The target, a viral nucleoside diphosphate kinase, has the sequence: MNQRTFALVKSGAVSRGSVPRILDIIRAGGLEIVREEAVVPLSLDVAKQLYCGKEDMPYWTILMVSVTGSSGVYAMVLEGPDAVKKWRAMMGASKCDGSPTWRDTIRGRFGGPGEADNAVHGSDSPEAAEREIELFFPCVKH

The starting binder, a nanobody of 113 residues, has the sequence: QVQLVESGGGLVQPGRSLRLSCAASGYTIRNKLMAWYRQAPGKQRELVASILGDIFIHYADSVKGRFTISRDNGKNTVYLQMNSLKPEDTAVYYCNVVIGDYWGQGTQVTVSS

Predicted structure:
């Protein structure tokens, strides 16, 4: 079943020039990049909308820092079978979990030393994907 | 030291089959994104197939239905079963750990009438 998900390369990874390699990995996983756009920089307002509902979480400031750096973010719509789950499997855990497999995830390979710098974002459900895609790539009909 | 060693290439006639193996050492392939790429003379390297875990499998359109990627975690080996081979499948085939960016040295497959 072909499914769409929202994907984002966060400011730290963009600043380190990681976007081209991450795109190659996405394609190697069999996900098609059907929309893409650099957003330089991502405004705080849009960042708050991306993470709407998480304002009271202890990691809220970390989320805001992770996507608002001056190098901007790289936003994408990915398409493929089970794209939401597949992209999240490729991304890895939000922070190092001590497992041998962490370093072979996008977050483990391309993340920085801080919790705010974990390389990428992906929608956590198909419903979240629809909302996040619309936020960054609003439909222009007519 | 991470090493990927491909084997199973050769010269075959169109319509025949080959099975490529990629034995990994110094690296555990369980739950990793593993891929087969190929490169024909004068062409860019292209993705043939990839596997992540046991259920996320992808094939290039040119090989879909003819090639099957699989892995044996106990032998730490990735396979590419290539059926119904065509002359355009002629290439050096490379095993790749995608995220870690490790490559084997390649194995030649030649399909010729």
């Amino acid at each position: 079943m072909n499914q769409r998900t929202f994907a984002l390369v966060k400011s730290g990874a963009v600043s380190r020039g990681s976007v081209p390699r991450i795109l190659d990995i996405i394609r190697a996983g069999g996900l098609e990049i059907v929309r893409e756009e650099a957003v330089v920089p991502l405004s705080l307002d849009v960042a708050k909308q991306l993470y709407c509902g998480k304002e009271d979480m202890p990691y809220w400031t970390i989320l805001m820092v992770s996507v608002t750096g001056s190098s901007g973010v790289y936003a994408m719509v990915l398409e493929g079978p089970d794209a939401v789950k597949k992209w999240r499997a490729m991304m890895g855990a939000s922070k190092c979990d001590g497992s041998p497999t962490w370093r072979d995830t996008i977050r483990g390979r391309f993340g920085g030393p801080g919790e705010a710098d974990n390389a990428v974002h992906g929608s956590d459900s198909p419903e979240a994907a629809e909302r996040e895609i619309e936020l960054f790539f609003p439909c222009v009909k007519h | 030291q991470v090493q990927l060693v491909e084997s199973g290439g050769g010269l075959v006639q169109p319509g025949r089959s080959l099975r490529l193996s990629c034995a990994a050492s110094g690296y555990t392939i369980r739950n990793k994104l593993m891929a087969w790429y190929r490169q024909a003379p004068g062409k860019q390297r292209e993705l043939v197939a990839s596997i992540l875990g046991d259920i996320f499998i992808h094939y290039a359109d040119s090989v879909k239905g003819r090639f099957t990627i699989s892995r044996d975690n106990g032998k730490n080996t990735v396979y590419l079963q290539m059926n119904s081979l065509k002359p355009e499948d002629t290439a050096v085939y490379y095993c790749n750990v995608v995220i870690g960016d490790y490559w084997g040295q390649g194995t030649q497959v030649t399909v010729s009438s």

The site is largely helical. It includes a stretch of target residues from Arg21 to Gly30, a second from Lys85 to Met90, and a third from Thr101 to Arg109, where a loop presents the acidic Asp104. Residues are numbered sequentially along each chain, not by an antibody scheme. Structures and outcomes alike are computational: a prediction, not an assay, decides each verdict. Each design is made from the running best and compared with it.

For the design with isoleucine in place of Leu33, binding to the target is predicted to deteriorate sharply. In the binder's CDR1, leucine rests against the target's Gly29, whereas isoleucine contacts Met90 instead. The two are equally large, so branching closer to the backbone may be what spoils the fit.

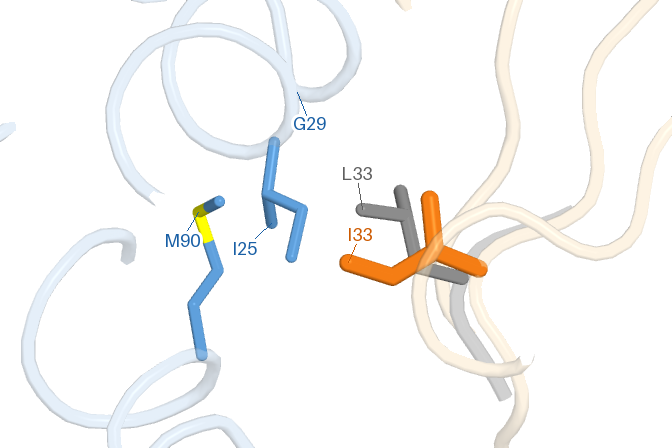
Isoleucine (orange) in place of the binder's Leu33 (gray), with the target's Ile25, Gly29 and Met90 in blue. These views use one predicted model apiece and draw its polar contacts as dashes; the text counts only contacts that most of the models share.

According to the structural model, arginine in place of Ser50 greatly decreases binding. This CDR2 serine makes a hydrogen bond to the backbone of the target's Ala28, and with arginine the binder cannot be placed reliably. A position so near the target's main chain probably lacks room for a long side chain.

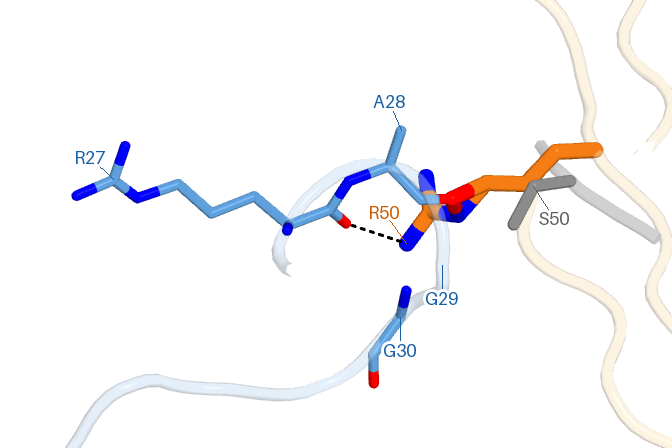
Arginine in place of Ser50, beside target residues Arg27 to Gly30.

Here histidine in place of Phe56 and lysine in place of His58 are examined together. Predicted binding is much diminished. Originally the binder's Phe56 lies against the target's Lys85 and Lys86, and His58 against its Gly30; afterwards no dependable arrangement emerges. Both CDR2 swaps could disturb ring packing, but their effects cannot be separated.

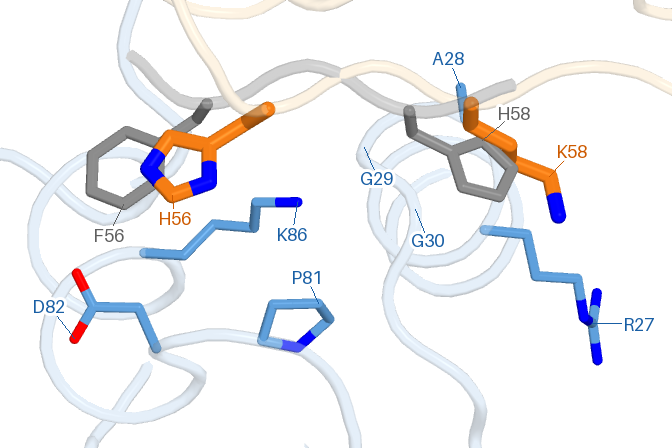
Histidine in place of Phe56 and lysine in place of His58, with target residues including Gly30, Asp82 and Lys86.

Arginine in place of Tyr27, combined with histidine in place of Phe56, weakens modelled binding. The histidine still meets the target's Lys85 and Lys86. The arginine gives up tyrosine's hydrogen bond and packing with the target's Asp104, bonding instead to the backbone of its Pro100 and approaching its Arg103. The binder's Lys32 also loses touch with the target's Thr101. Repulsion between the arginines may contribute, though neither swap is isolated.

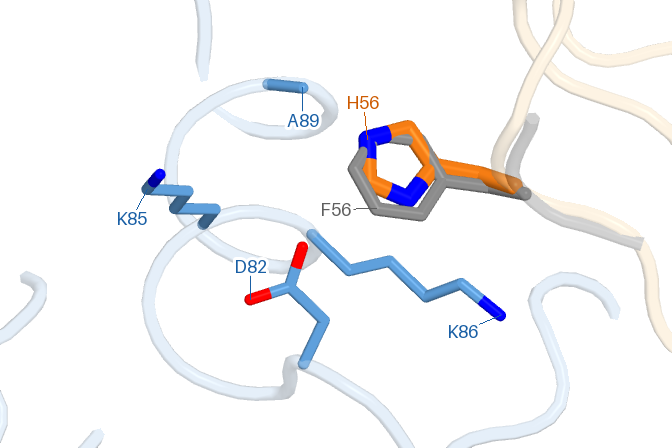
Histidine in place of Phe56, with the target's Asp82, Lys85, Lys86 and Ala89.

In the design with leucine in place of Phe56, the binder's predicted hold is far weaker. Where phenylalanine lay along the target's Lys85 and Lys86, leucine yields no trustworthy complex. Hydrophobicity alone seems insufficient, and a broad ring may better cover the hydrocarbon stems of these lysines.

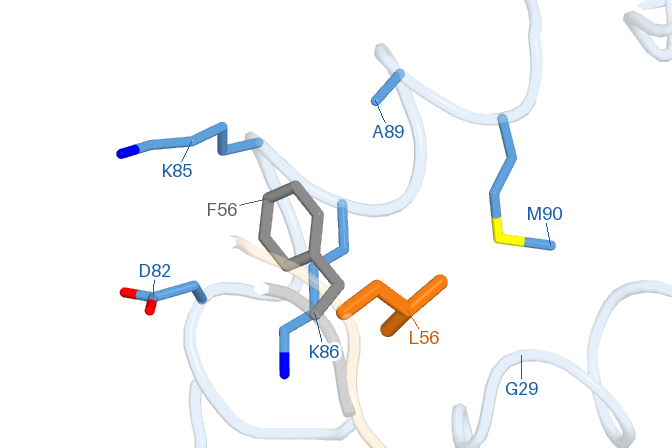
Leucine in place of Phe56, with target residues including Lys85, Lys86 and Ala89.

With threonine in place of Ser50, binding is expected to deteriorate severely. Threonine retains a hydroxyl that could in principle bond to the target's Ala28, yet the binder's position becomes uncertain. That an added methyl group costs so much suggests a very tight space.

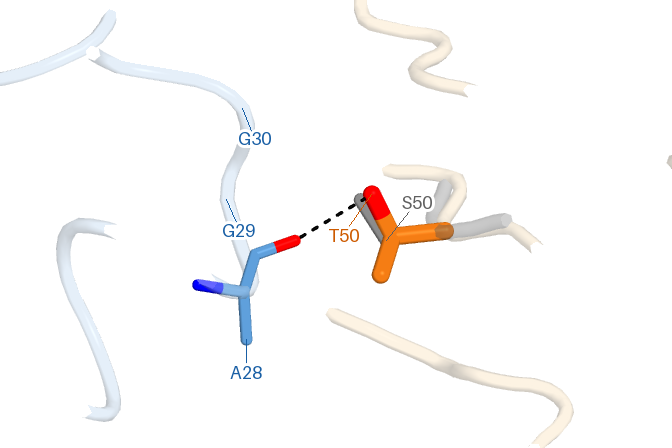
Threonine in place of Ser50, beside the target's Ala28, Gly29 and Gly30.

The model indicates that asparagine in place of Ser50 greatly decreases binding. No reliable structure shows its amide taking over the bond to the target's Ala28. Like arginine and threonine, asparagine is polar but larger than serine, which points to size as the constraint.

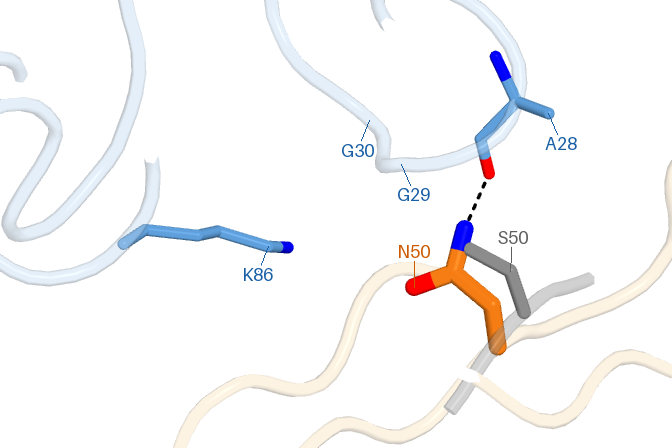
Asparagine in place of Ser50, with the target's Ala28, Gly29, Gly30 and Lys86.

The next design has tyrosine in place of His58 and arginine in place of Gly100. Predicted binding is enhanced. Tyrosine covers the target's Gly30, as histidine did. In CDR3, glycine only grazed the target's Asp104 and Arg109, whereas arginine forms a salt bridge with Asp104, bonds to the backbone of Arg103 and lies against Arg109 despite their like charge. The binder's Phe56 also gains contact with the target's Ala89. The arginine's contacts offer a plausible explanation, but the credit belongs to the pair, and both swaps enter the running best.

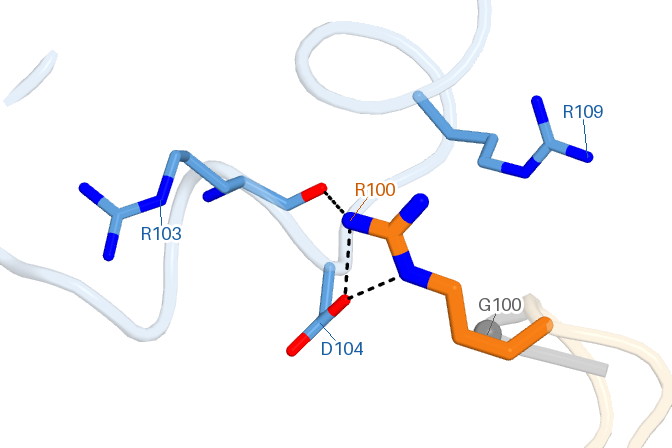
Arginine in place of Gly100, with the target's Arg103, Asp104 and Arg109.

Glutamine in place of Phe56 sharply weakens computed binding. The ring had contacted the target's Lys85, Lys86 and Ala89, and without it the binder finds no convincing placement. Taken with the leucine result, this suggests a need for a flat aromatic surface.

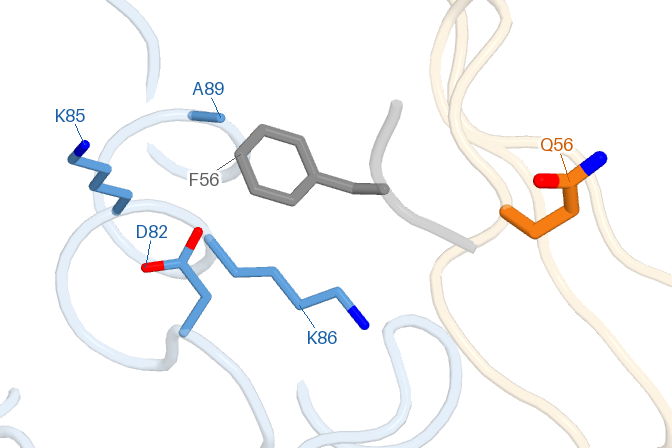
Glutamine in place of Phe56, laid onto the earlier design's pose, with the target's Asp82, Lys85, Lys86 and Ala89.

With valine in place of Leu33, the binder's modelled hold is much weaker. Leucine's contact with the target's Gly29 gives way to an uncertain complex. Valine and isoleucine both branch at the first side-chain carbon, so leucine's more distant fork may be what suits this surface.

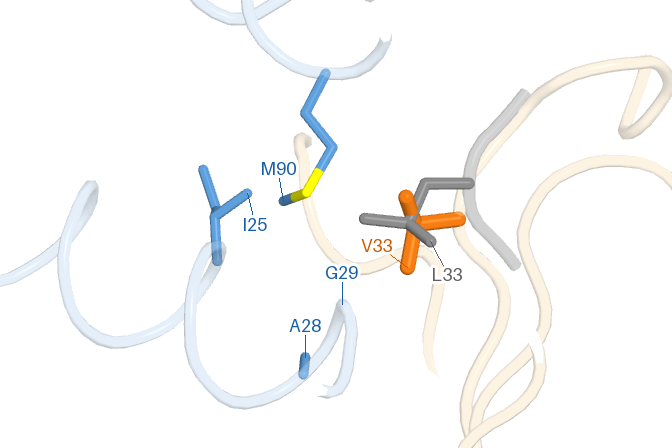
Valine in place of Leu33, with the target's Ile25, Ala28, Gly29 and Met90.

For the design with histidine in place of Arg30 and arginine in place of Ser50, predicted binding deteriorates steeply. The binder's Arg30, in CDR1, only brushed the target's Thr101, while Ser50 bonded to its Ala28; the new contacts cannot be read with confidence. Arginine at position 50 was already very costly alone and could explain the loss, leaving the histidine's effect unknown.

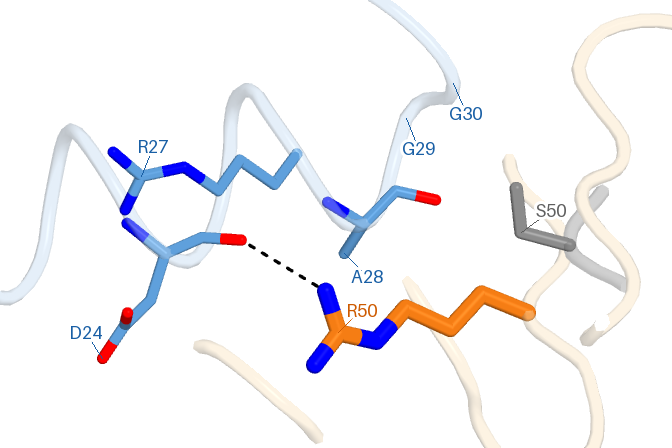
Arginine in place of Ser50, with the target's Asp24 and Arg27 to Gly30.

According to the model, asparagine in place of Ser50 together with aspartate in place of Arg100 greatly decreases binding. No credible pose remains. The first swap removes the serine that bonds to the target's Ala28 and was damaging on its own. The second puts an acid where arginine paired with the target's Asp104, which might add repulsion, although this design cannot show it.

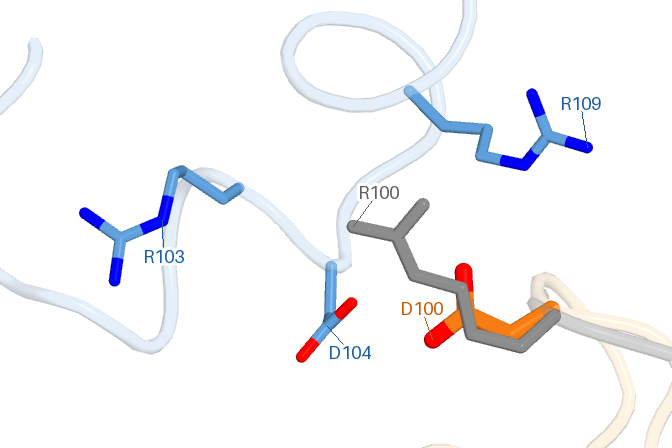
Aspartate in place of Arg100, laid onto the earlier design's pose, with the target's Arg103, Asp104 and Arg109.

Here lysine in place of Ile57 is examined. Computed binding is enhanced, and the swap joins the running best. Either side chain at this CDR2 position makes only glancing contact with the target's Lys86, so the contacts do not explain the gain.

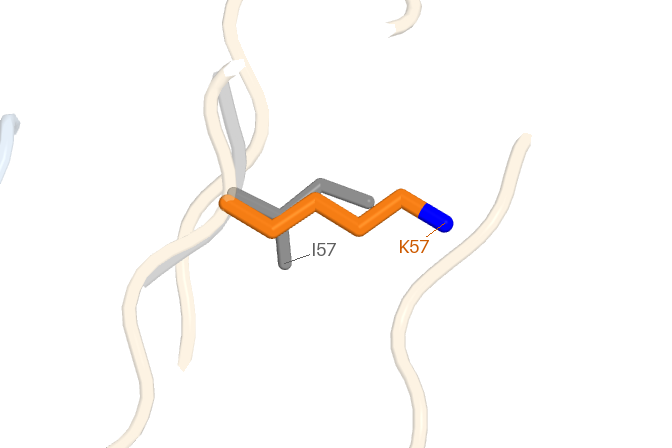
Lysine in place of Ile57, with no target residue near enough to be drawn.

Arginine in place of Tyr27, with valine in place of Lys57, weakens predicted binding. Position 57 stays marginal to the target's Lys86. Arginine again forfeits tyrosine's contacts with the target's Asp104 and sits near its Arg103. The binder's Ile99 gains a backbone hydrogen bond to the target's Arg109, while its Lys32 parts from the target's Thr101. Both designs bearing this arginine fare worse, which is consistent with charge repulsion, but removing the favorable Lys57 may also matter.

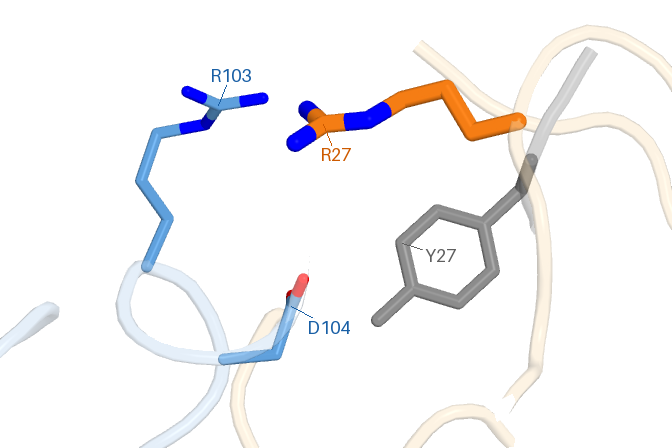
Arginine in place of Tyr27, with the target's Arg103 and Asp104.

In the design with asparagine in place of Asp101, the binder's hold is predicted to be far weaker. This CDR3 residue still touches the target's Arg21, but their salt bridge is gone, as is the contact between the binder's Lys32 and the target's Thr101. Because asparagine nearly matches aspartate in shape, the missing charge is the likely cause.

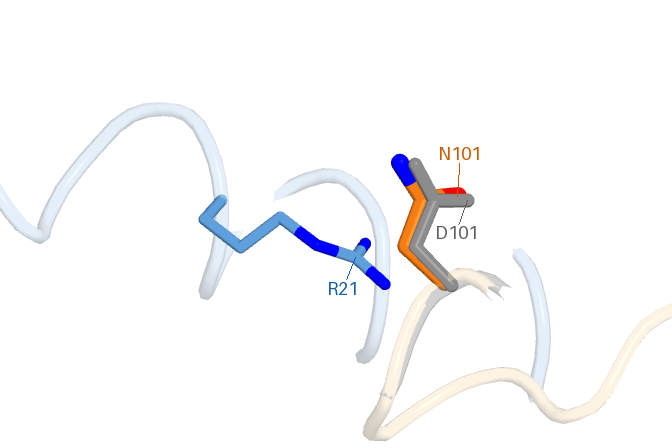
Asparagine in place of Asp101, beside the target's Arg21.

With tyrosine in place of Leu33 and proline in place of Tyr58, binding is expected to deteriorate greatly. The former residues covered the target's Gly29 and Gly30, respectively, and the new complex is too uncertain to interpret. Tyrosine may crowd position 33 and proline may distort the binder's backbone; either could be responsible.

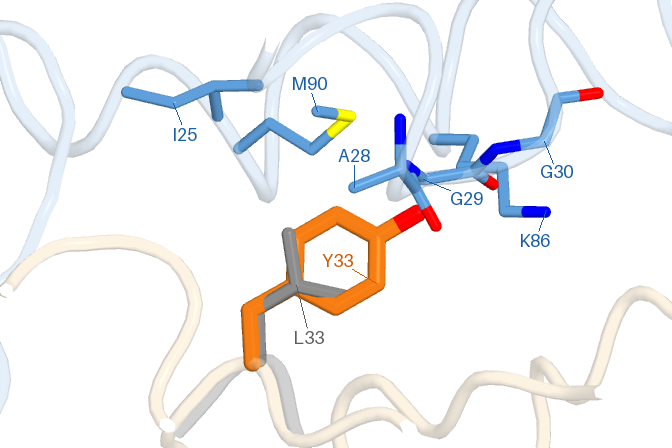
Tyrosine in place of Leu33, laid onto the earlier design's pose, with target residues including Ile25, Gly29 and Met90.

In the structural model, leucine in place of Lys32 together with glutamate in place of Ile55 increases binding. Leucine keeps lysine's packing against the target's Thr101 and Asp104, though not its salt bridge to the latter. In CDR2, where isoleucine had no steady partner, glutamate forms a salt bridge with the target's Lys85. Meanwhile the binder's Arg100 loses its bridge to Asp104, and Phe56 loses a contact with the target's Asp82. The new charge pair may outweigh these losses, but neither swap is tested alone. Both are carried forward.

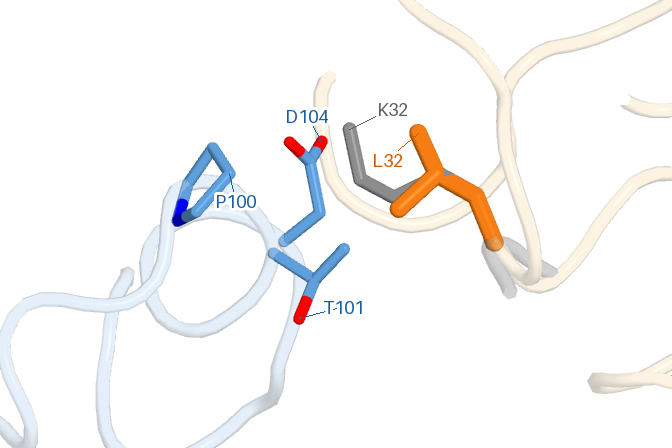
Leucine in place of Lys32, with the target's Pro100, Thr101 and Asp104.

Valine in place of Ile99 and glutamate in place of Asp101 are examined together. Predicted binding is essentially unaffected, and the running best stays as it is. Valine still lies against the target's Ile25, Asp104 and Arg109, but lacks isoleucine's contact with Thr105 and the backbone hydrogen bond to Arg109. Glutamate preserves both the packing and the salt bridge with the target's Arg21. The pair is probably tolerated because each swap conserves the chemistry of its position.

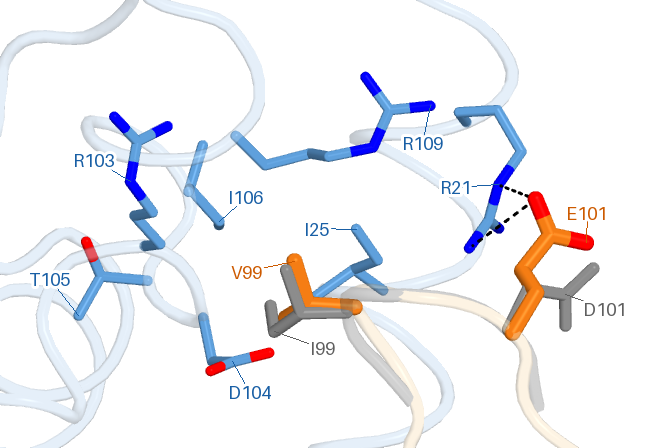
Valine in place of Ile99 and glutamate in place of Asp101, with target residues including Arg21, Ile25, Asp104, Thr105 and Arg109.

The best design overall has the sequence: QVQLVESGGGLVQPGRSLRLSCAASGYTIRNLLMAWYRQAPGKQRELVASILGDEFKYYADSVKGRFTISRDNGKNTVYLQMNSLKPEDTAVYYCNVVIRDYWGQGTQVTVSS

It differs from the start by carrying Leu32, Glu55, Lys57, Tyr58 and Arg100. Its interface is modelled with confidence, and its predicted binding is far better than that of the starting nanobody.

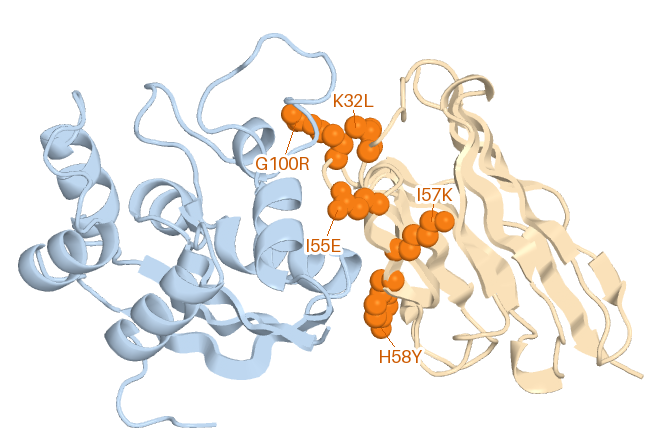
The whole final complex, with the target in pale blue, the binder in pale orange and the side chains that differ from the start as orange spheres.

Against this target, the predictions favor a close steric fit over its small residues Ala28, Gly29 and Gly30. The binder meets them with a compact hydrogen-bonding serine at position 50, leucine at 33 and a ring at 58. Phenylalanine is preferred at binder position 56, along the target's Lys85, Lys86 and Ala89, and an acid at 101, opposite its Arg21. The binder's hydrophobic Val98 and Ile99 cover the target's Ile25, and valine at 99 is tolerated alongside glutamate at 101.

Around this center, the predictions favor the binder's Tyr27 against the target's Asp104, Arg100 together with Tyr58, and Leu32 together with a Glu55 that pairs with the target's Lys85, although these preferences all rest on paired swaps. Lysine at binder position 57 is favored for no evident structural reason. The changes to avoid in the binder are enlarging Ser50, putting isoleucine or valine at 33, removing the ring at 56, neutralizing the acid at 101 and, less certainly, placing arginine at 27 near the target's Arg103.